Target, a cupin domain-containing protein from a Chitinophagaceae bacterium (possibly one domain of it): MRYLIVFACFSVTNLFAQSHVSLDTLIPKGAYENISLQPLNSDSNVTSIVIWIKEEVKPHLHATHSEHAYILEGSGRMLLDGKTIDVKAGDLIFMPQGIVHAVKVTSAVPMKVLSIQAPAFDGKDRIAVDVQW
Starting binder, a nanobody numbered sequentially along its chain: QVQLVESGGGLVQAGGSLRLSCAASGSTSSIILMGWYRQAPGKQRDFLAVILSDGRTAYADSVKGRFTISRDNAKNTAYLQMNSLKVEDTAVYYCAAVLRGGSGRHYWGQGTQVTVSS

Structure prediction before any mutation:
Amino acid sequence: MRYLIVFACFSVTNLFAQSHVSLDTLIPKGAYENISLQPLNSDSNVTSIVIWIKEEVKPHLHATHSEHAYILEGSGRMLLDGKTIDVKAGDLIFMPQGIVHAVKVTSAVPMKVLSIQAPAFDGKDRIAVDVQW
Amino acid sequence: QVQLVESGGGLVQAGGSLRLSCAASGSTSSIILMGWYRQAPGKQRDFLAVILSDGRTAYADSVKGRFTISRDNAKNTAYLQMNSLKVEDTAVYYCAAVLRGGSGRHYWGQGTQVTVSS
Repeated sequence: MRYLIVFACFSVTNLFAQSHVSLDTLIPKGAYENISLQPLNSDSNVTSIVIWIKEEVKPHLHATHSEHAYILEGSGRMLLDGKTIDVKAGDLIFMPQGIVHAVKVTSAVPMKVLSIQAPAFDGKDRIAVDVQW
Repeated sequence: QVQLVESGGGLVQAGGSLRLSCAASGSTSSIILMGWYRQAPGKQRDFLAVILSDGRTAYADSVKGRFTISRDNAKNTAYLQMNSLKVEDTAVYYCAAVLRGGSGRHYWGQGTQVTVSS
């Protein structure tokens, strides 16, 4: 286990990962309680991420990013700027900067979401907001 | 409910400064954040800045370093100090608030025009 093949051929192959990704076959890397994230691609202008959600994403906003969420699998209810909407696979949702949003999963399977954030996501732009819905 | 009234807009030369005010009335103790947005003709409303009730602030990258949001809790008023104004800052500026225990909806003011001339 300690020889993490990683050392021999590791970094170079990751550096040249393909620009295209088949989302249909992508699954979470391991067990998770509520949310699993798989970053896909990023440059200075944009980041793409696949997200699996079992239960919920609590209310929050992004100050420096806009987000498109395309639902690949599952269904839920979304809070978006004070309105609750039902969402399902095939739906595209836009979360502008500064707008409060959240999701509650209603399907038996996890909600699988392609998240596209612009500009590039730095891991810090998520501001929790204490609203009830 | 909360009502928001913006003031302080007007005409200013490029490179100049303006300070916008947003006075809140009604259920002001329930406000958990106040923010500033702007909308130029034919464009979507853009986020600029937010201040949370605990004092944390965040800014859109396009205004970071030039704009400063602050709040006077005693007056239930948020401010937007806008420095180094550019012609592309020309827009109607809107104040927004979100209430604790609400649906997360934004309550909006009527807006105040800011025009930056070259």

Cupin domains share a compact β-barrel fold. The nanobody was modelled against a patch built mostly from the target's loops. In the starting complex, CDR1 of the binder placed I32 against V129 and D130 of the target, and L33 against V129. L52 in CDR2 rested on I127. From the framework, F47 covered A63, Q97 and G98, while the side chain of Y37 hydrogen-bonded to the backbone of G98. In CDR3, S103 sat against G82 and G102 paired backbone to backbone with Q132. H106 made the most varied contacts: its backbone and its side chain both hydrogen-bonded to D81, and the side chain also reached the backbone of G98 and lay against I99. The patch therefore combined nonpolar side chains, an acidic spot at D81 and exposed backbone. Both the structures and the outcomes reported here were computed, by predicting each complex and scoring its interface; nothing was measured.

The first round tested G104V in CDR3. It scored below the current lead, which stayed as it was. G104 had sat lightly against D81, G82, V100 and V131 of the target. With valine, the prediction no longer placed the nanobody with confidence, so no new contacts could be read. The added bulk probably did not fit so close to the target.

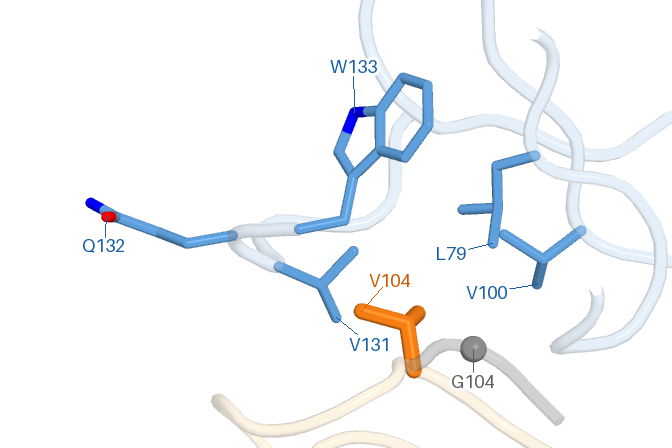
Close-up of G104V, with the old side chain in gray, the new one in orange and target residues L79, V100, V131, Q132 and W133 in blue. Dashes in these pictures mark polar contacts in a single prediction; the text goes by what most predictions agree on, which may be fewer bonds.

Round two made the substitution Y59I in CDR2. Its predicted effect was close to nil, and the current lead was kept. Y59 had only grazed A63 and T64 of the target, and I59 still grazed T64. So slight a contact probably left little to lose when the aromatic ring was removed.

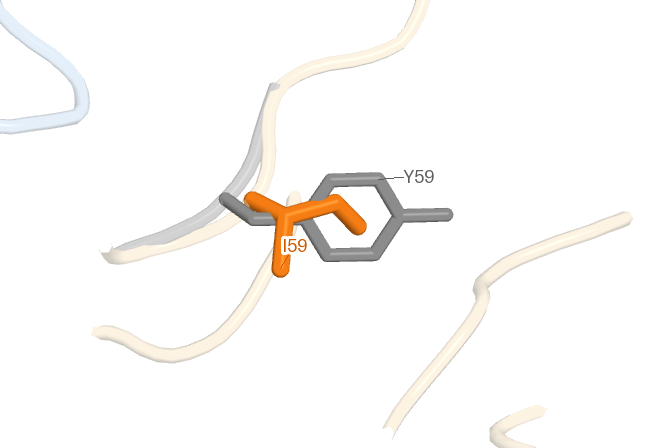
Close-up of Y59I, where no target residue is close enough to be drawn.

In round three, L52S replaced a nonpolar CDR2 side chain with a small polar one. The variant scored level with the current lead, which did not change. L52 lost its contact with I127 of the target, but A58 of the binder took up a place against the same residue. In CDR3, the backbone pairing of G102 with Q132 gave way to one between S103 and G82. These gains may have offset the losses.

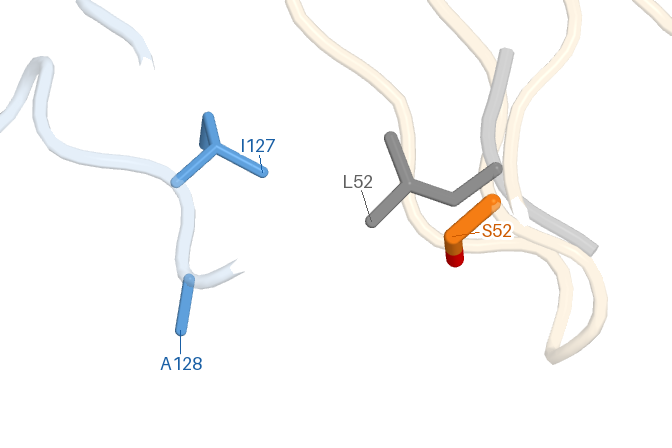
Close-up of L52S, with target residues I127 and A128.

Round four combined two CDR3 substitutions, S103T and R105K. The pair was predicted to bind worse than the current lead and was not carried forward. S103 had rested on G82 of the target, and R105 had lightly touched D81 and G82. No confident placement was predicted for the double variant. R105K preserves the positive charge, so the extra bulk of threonine is one possible cause, but this round could not separate the two.

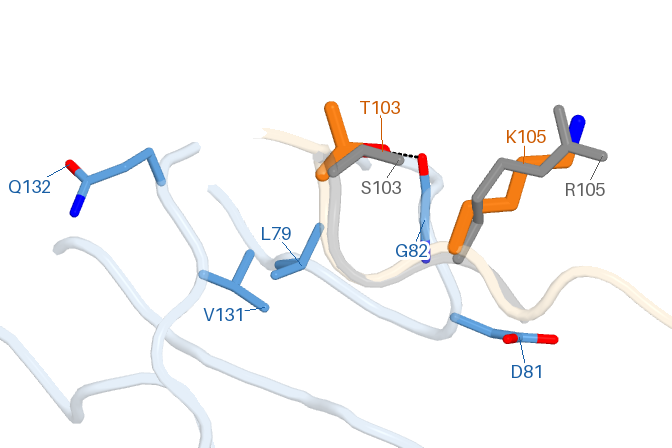
Close-up of S103T and R105K, with target residues L79, D81, G82, V131 and Q132.

I32N, in CDR1, was the substitution of round five. It was predicted to bind about as tightly as the current lead, which was retained. I32 had lain firmly against V129 and D130 of the target, whereas N32 touched both only lightly. Asparagine suits the nonpolar V129 less well but is compatible with the acidic D130, which may be why the change made so little difference.

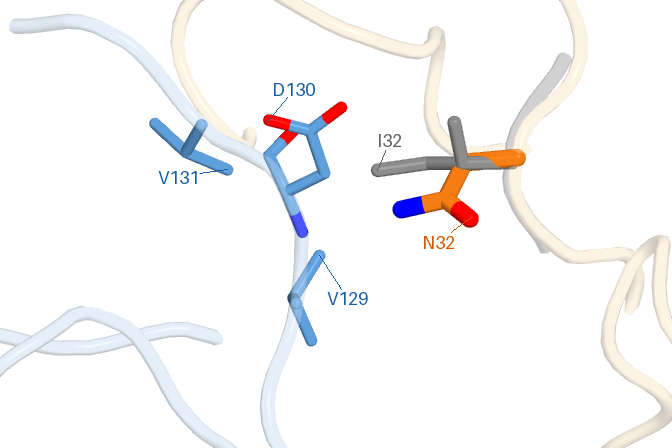
Close-up of I32N, with target residues V129, D130 and V131.

Round six paired R56D in CDR2 with R105K in CDR3. The predicted effect was positive, and both substitutions were carried into a new current lead. Residue 56 had no steady contact with the target before or after, and K105 kept the light touch on D81 and G82, where its positive charge still suited the aspartate. Elsewhere, I32 gained V131, S103 gained a backbone pairing with G82, and the pairing with Q132 passed from G102 to R100. The improvement belongs to the pair, since neither substitution was tried alone.

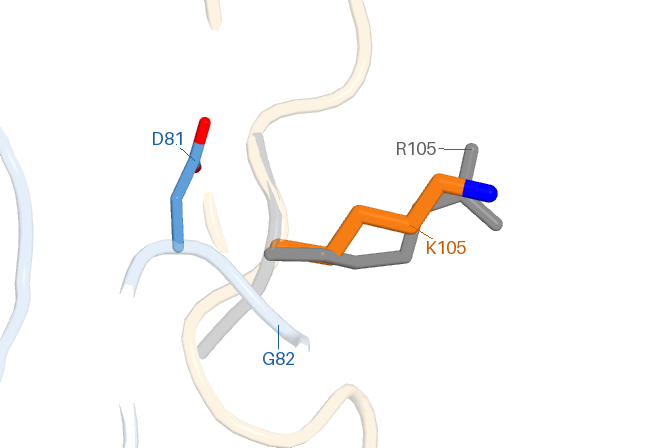
Close-up of R105K, with target residues D81 and G82.

Round seven introduced G101E in CDR3. It scored above the current lead and replaced it. Both the glycine and the glutamate only brushed Q132 of the target, so the listed contacts do not account for the gain. A polar, charged side chain is at least compatible with the polar Q132.

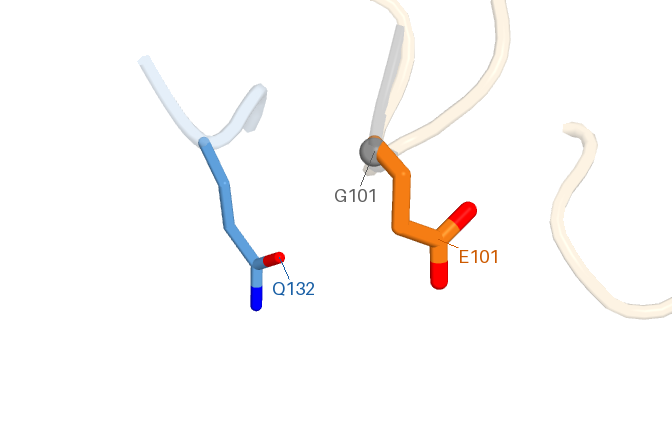
Close-up of G101E, with target residue Q132.

Round eight changed two neighbors in CDR3, G104N and K105D. The pair was predicted to bind far more weakly than the current lead, which remained in place. N104 settled against G82 of the target, and D105 stayed near D81 and G82 while also reaching K83. However, S103 lost both its packing and its backbone pairing with G82, and the backbone of H106 lost its hydrogen bond to D81. Placing a second acid beside D81 probably contributed, though the effect of N104 was not isolated.

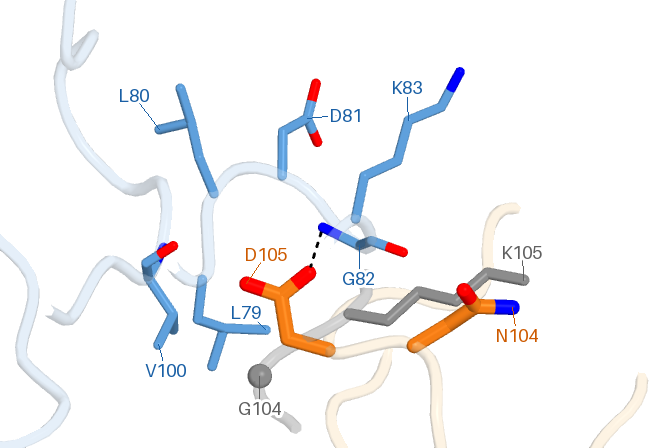
Close-up of G104N and K105D, with the old binder laid onto the new pose and target residues L79, L80, D81, G82, K83 and V100.

G104V returned in round nine, now on a lead that carried D56, E101 and K105. It scored far below that lead and was dropped. Once again, the light contacts of G104 with D81, G82, V100 and V131 of the target were replaced by a model without a confident placement. The same inference holds as before: a branched side chain appears too bulky here.

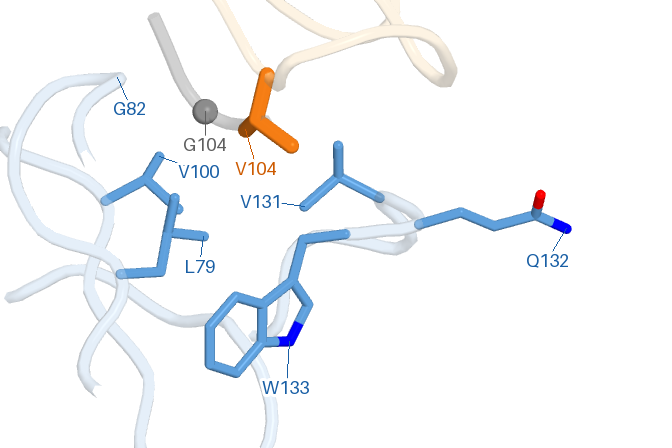
Close-up of G104V on the later lead, with target residues L79, G82, V100, V131, Q132 and W133.

Round ten tried Y59F in CDR2. The predicted effect was negligible, and the current lead stood. F59 kept the same light touch on A63 and T64 of the target that Y59 had made. The tyrosine hydroxyl, the only group removed, therefore seems to matter little.

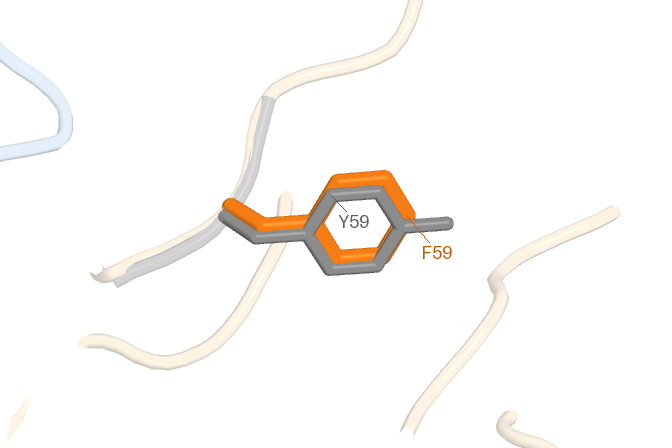
Close-up of Y59F, where no target residue is close enough to be drawn.

Round eleven joined L33P in CDR1 to R100I in CDR3. Together they were predicted to bind much worse than the current lead, which was kept. L33 had rested on V129 of the target, and R100 had both packed on Q132 and paired with it through the backbone. The double variant had no confident placement. Proline's rigidity may have disturbed CDR1, but the loss of the polar arginine beside Q132 could equally have mattered.

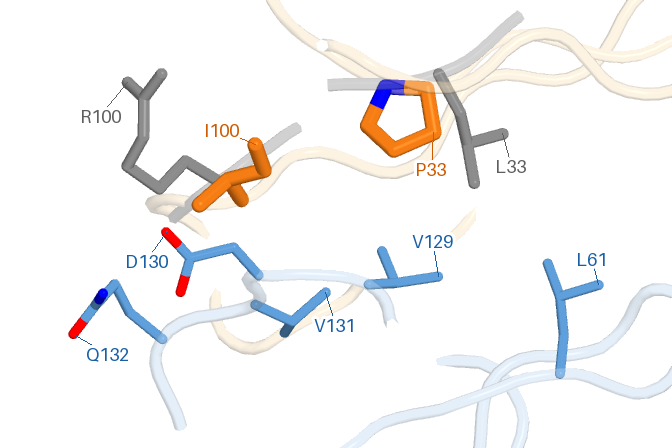
Close-up of L33P and R100I, with target residues L61, V129, D130, V131 and Q132.

In round twelve, A58M enlarged a small CDR2 side chain. The variant scored far below the current lead and was set aside. A58 had only skimmed A63 and I127 of the target, while M58 packed against both and against D125 as well. More contact did not mean a better prediction; the longer side chain was probably too large for this position.

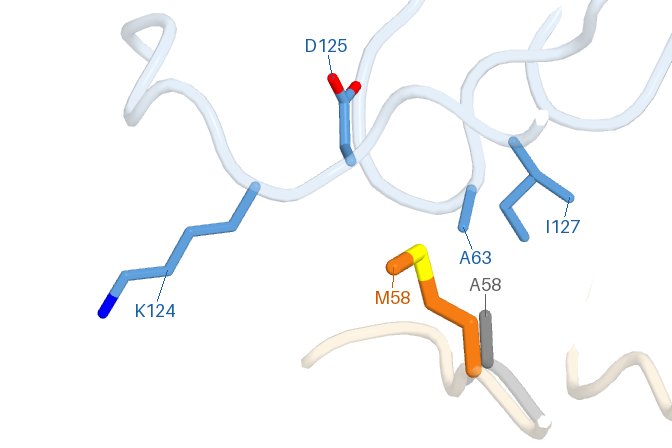
Close-up of A58M, with target residues A63, K124, D125 and I127.

Round thirteen tested L33F in CDR1. It came out level with the current lead, which was not replaced. F33 kept V129 of the target and added L61 and V100, a good match for a large nonpolar ring. At the same time, I32 lost its contact with V129, and the backbone of H106 lost its hydrogen bond to D81. Those losses may have cancelled the gain.

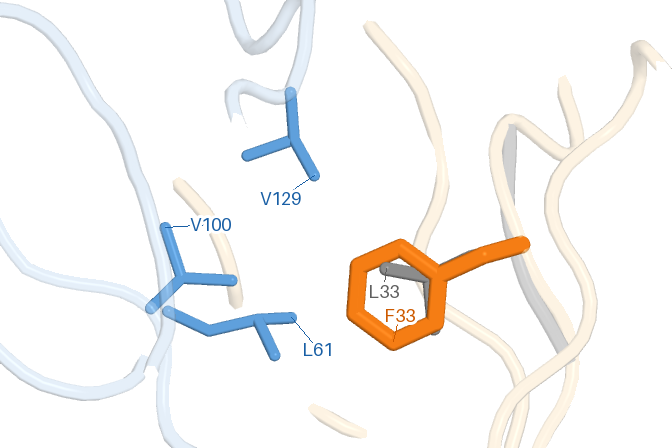
Close-up of L33F, with target residues L61, V100 and V129.

Round fourteen combined Y59T in CDR2 with L99I in CDR3. The pair was predicted to bind more weakly than the current lead and was not adopted. T59 kept a light touch on T64 of the target but lost A63, and I99 of the binder brushed V131 just as L99 had. Such small changes do not explain the drop, and the two substitutions were not separated.

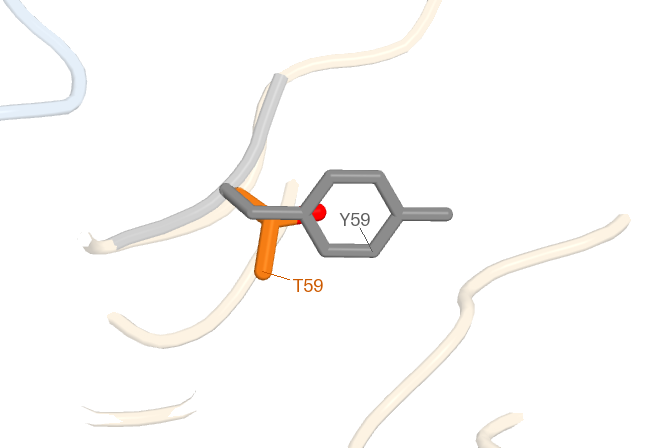
Close-up of Y59T, where no target residue is close enough to be drawn.

Round fifteen replaced a CDR3 histidine with leucine, H106L. It was predicted to bind better than the current lead and became the new one. H106 had hydrogen-bonded to D81 and to the backbone of G98, and had packed on I99 of the target. L106 only lightly touched these three residues. The gain therefore came despite the lost hydrogen bonds, perhaps because a nonpolar side chain suits the surroundings of I99 better.

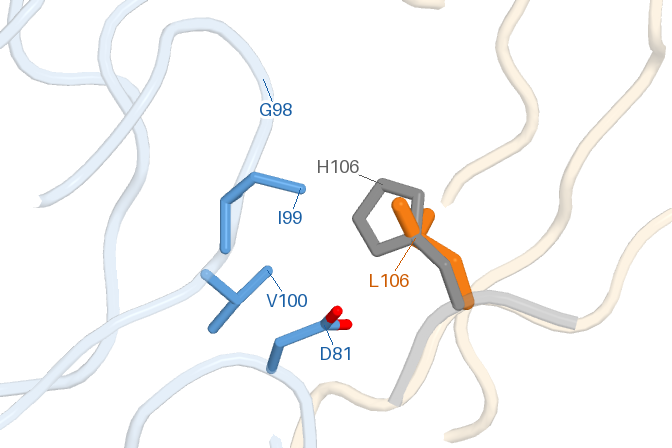
Close-up of H106L, with target residues D81, G98, I99 and V100.

Round sixteen made the substitution T57P in CDR2. It scored about the same as the current lead, which was left unchanged. Neither T57 nor P57 had a steady contact with the target, which fits the flat result.

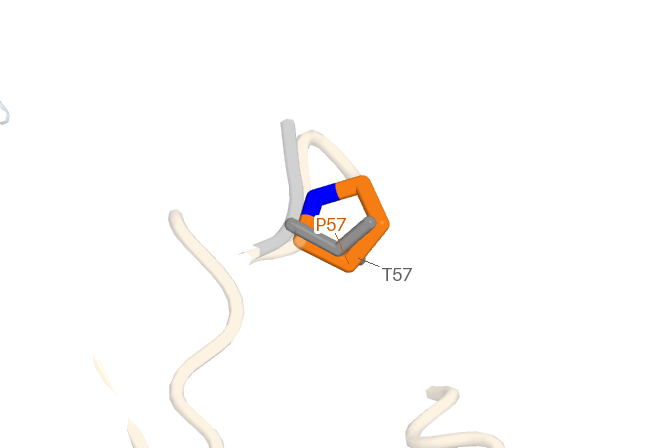
Close-up of T57P, where no target residue is close enough to be drawn.

The best design overall was thus the lead from round fifteen, carrying R56D, G101E, R105K and H106L. It was predicted to bind far better than the starting nanobody.

Best design: QVQLVESGGGLVQAGGSLRLSCAASGSTSSIILMGWYRQAPGKQRDFLAVILSDGDTAYADSVKGRFTISRDNAKNTAYLQMNSLKVEDTAVYYCAAVLREGSGKLYWGQGTQVTVSS

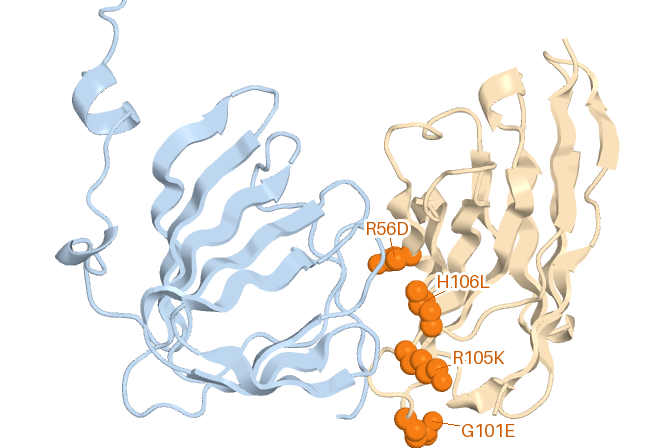
The whole final complex, with the target in pale blue, the binder in pale orange and the side chains that differ from the start as orange spheres.

For this target, the predictions favor a nonpolar CDR1 surface facing V129, with leucine or phenylalanine at position 33; proline there failed, though only alongside R100I. I32 and L52 add nonpolar contacts with V129 and I127, yet I32N and L52S cost little, so neither side chain appears essential. Y37 and F47, which were never varied, hold the G98 region in the model.

In CDR3, position 104 is best left as glycine: valine failed on two different leads, and asparagine failed together with K105D. A positive side chain at 105 suits D81, and an acid there is best avoided, although it was tested only with G104N. Serine at 103 keeps its place against G82, while threonine remains doubtful because it was tried only with R105K. Glutamate at 101 and leucine at 106 were each favored on their own, the latter showing that more hydrogen bonds need not mean a better prediction. R100 is worth keeping for its contacts with Q132, though its own contribution was not isolated.

In CDR2, position 58 calls for a small side chain, since methionine was strongly disfavored despite its added contacts. Position 59 tolerated isoleucine and phenylalanine, and position 57 tolerated proline, so neither looks like a place to seek large gains. R56D was favored only in company with R105K, and its separate value remains open.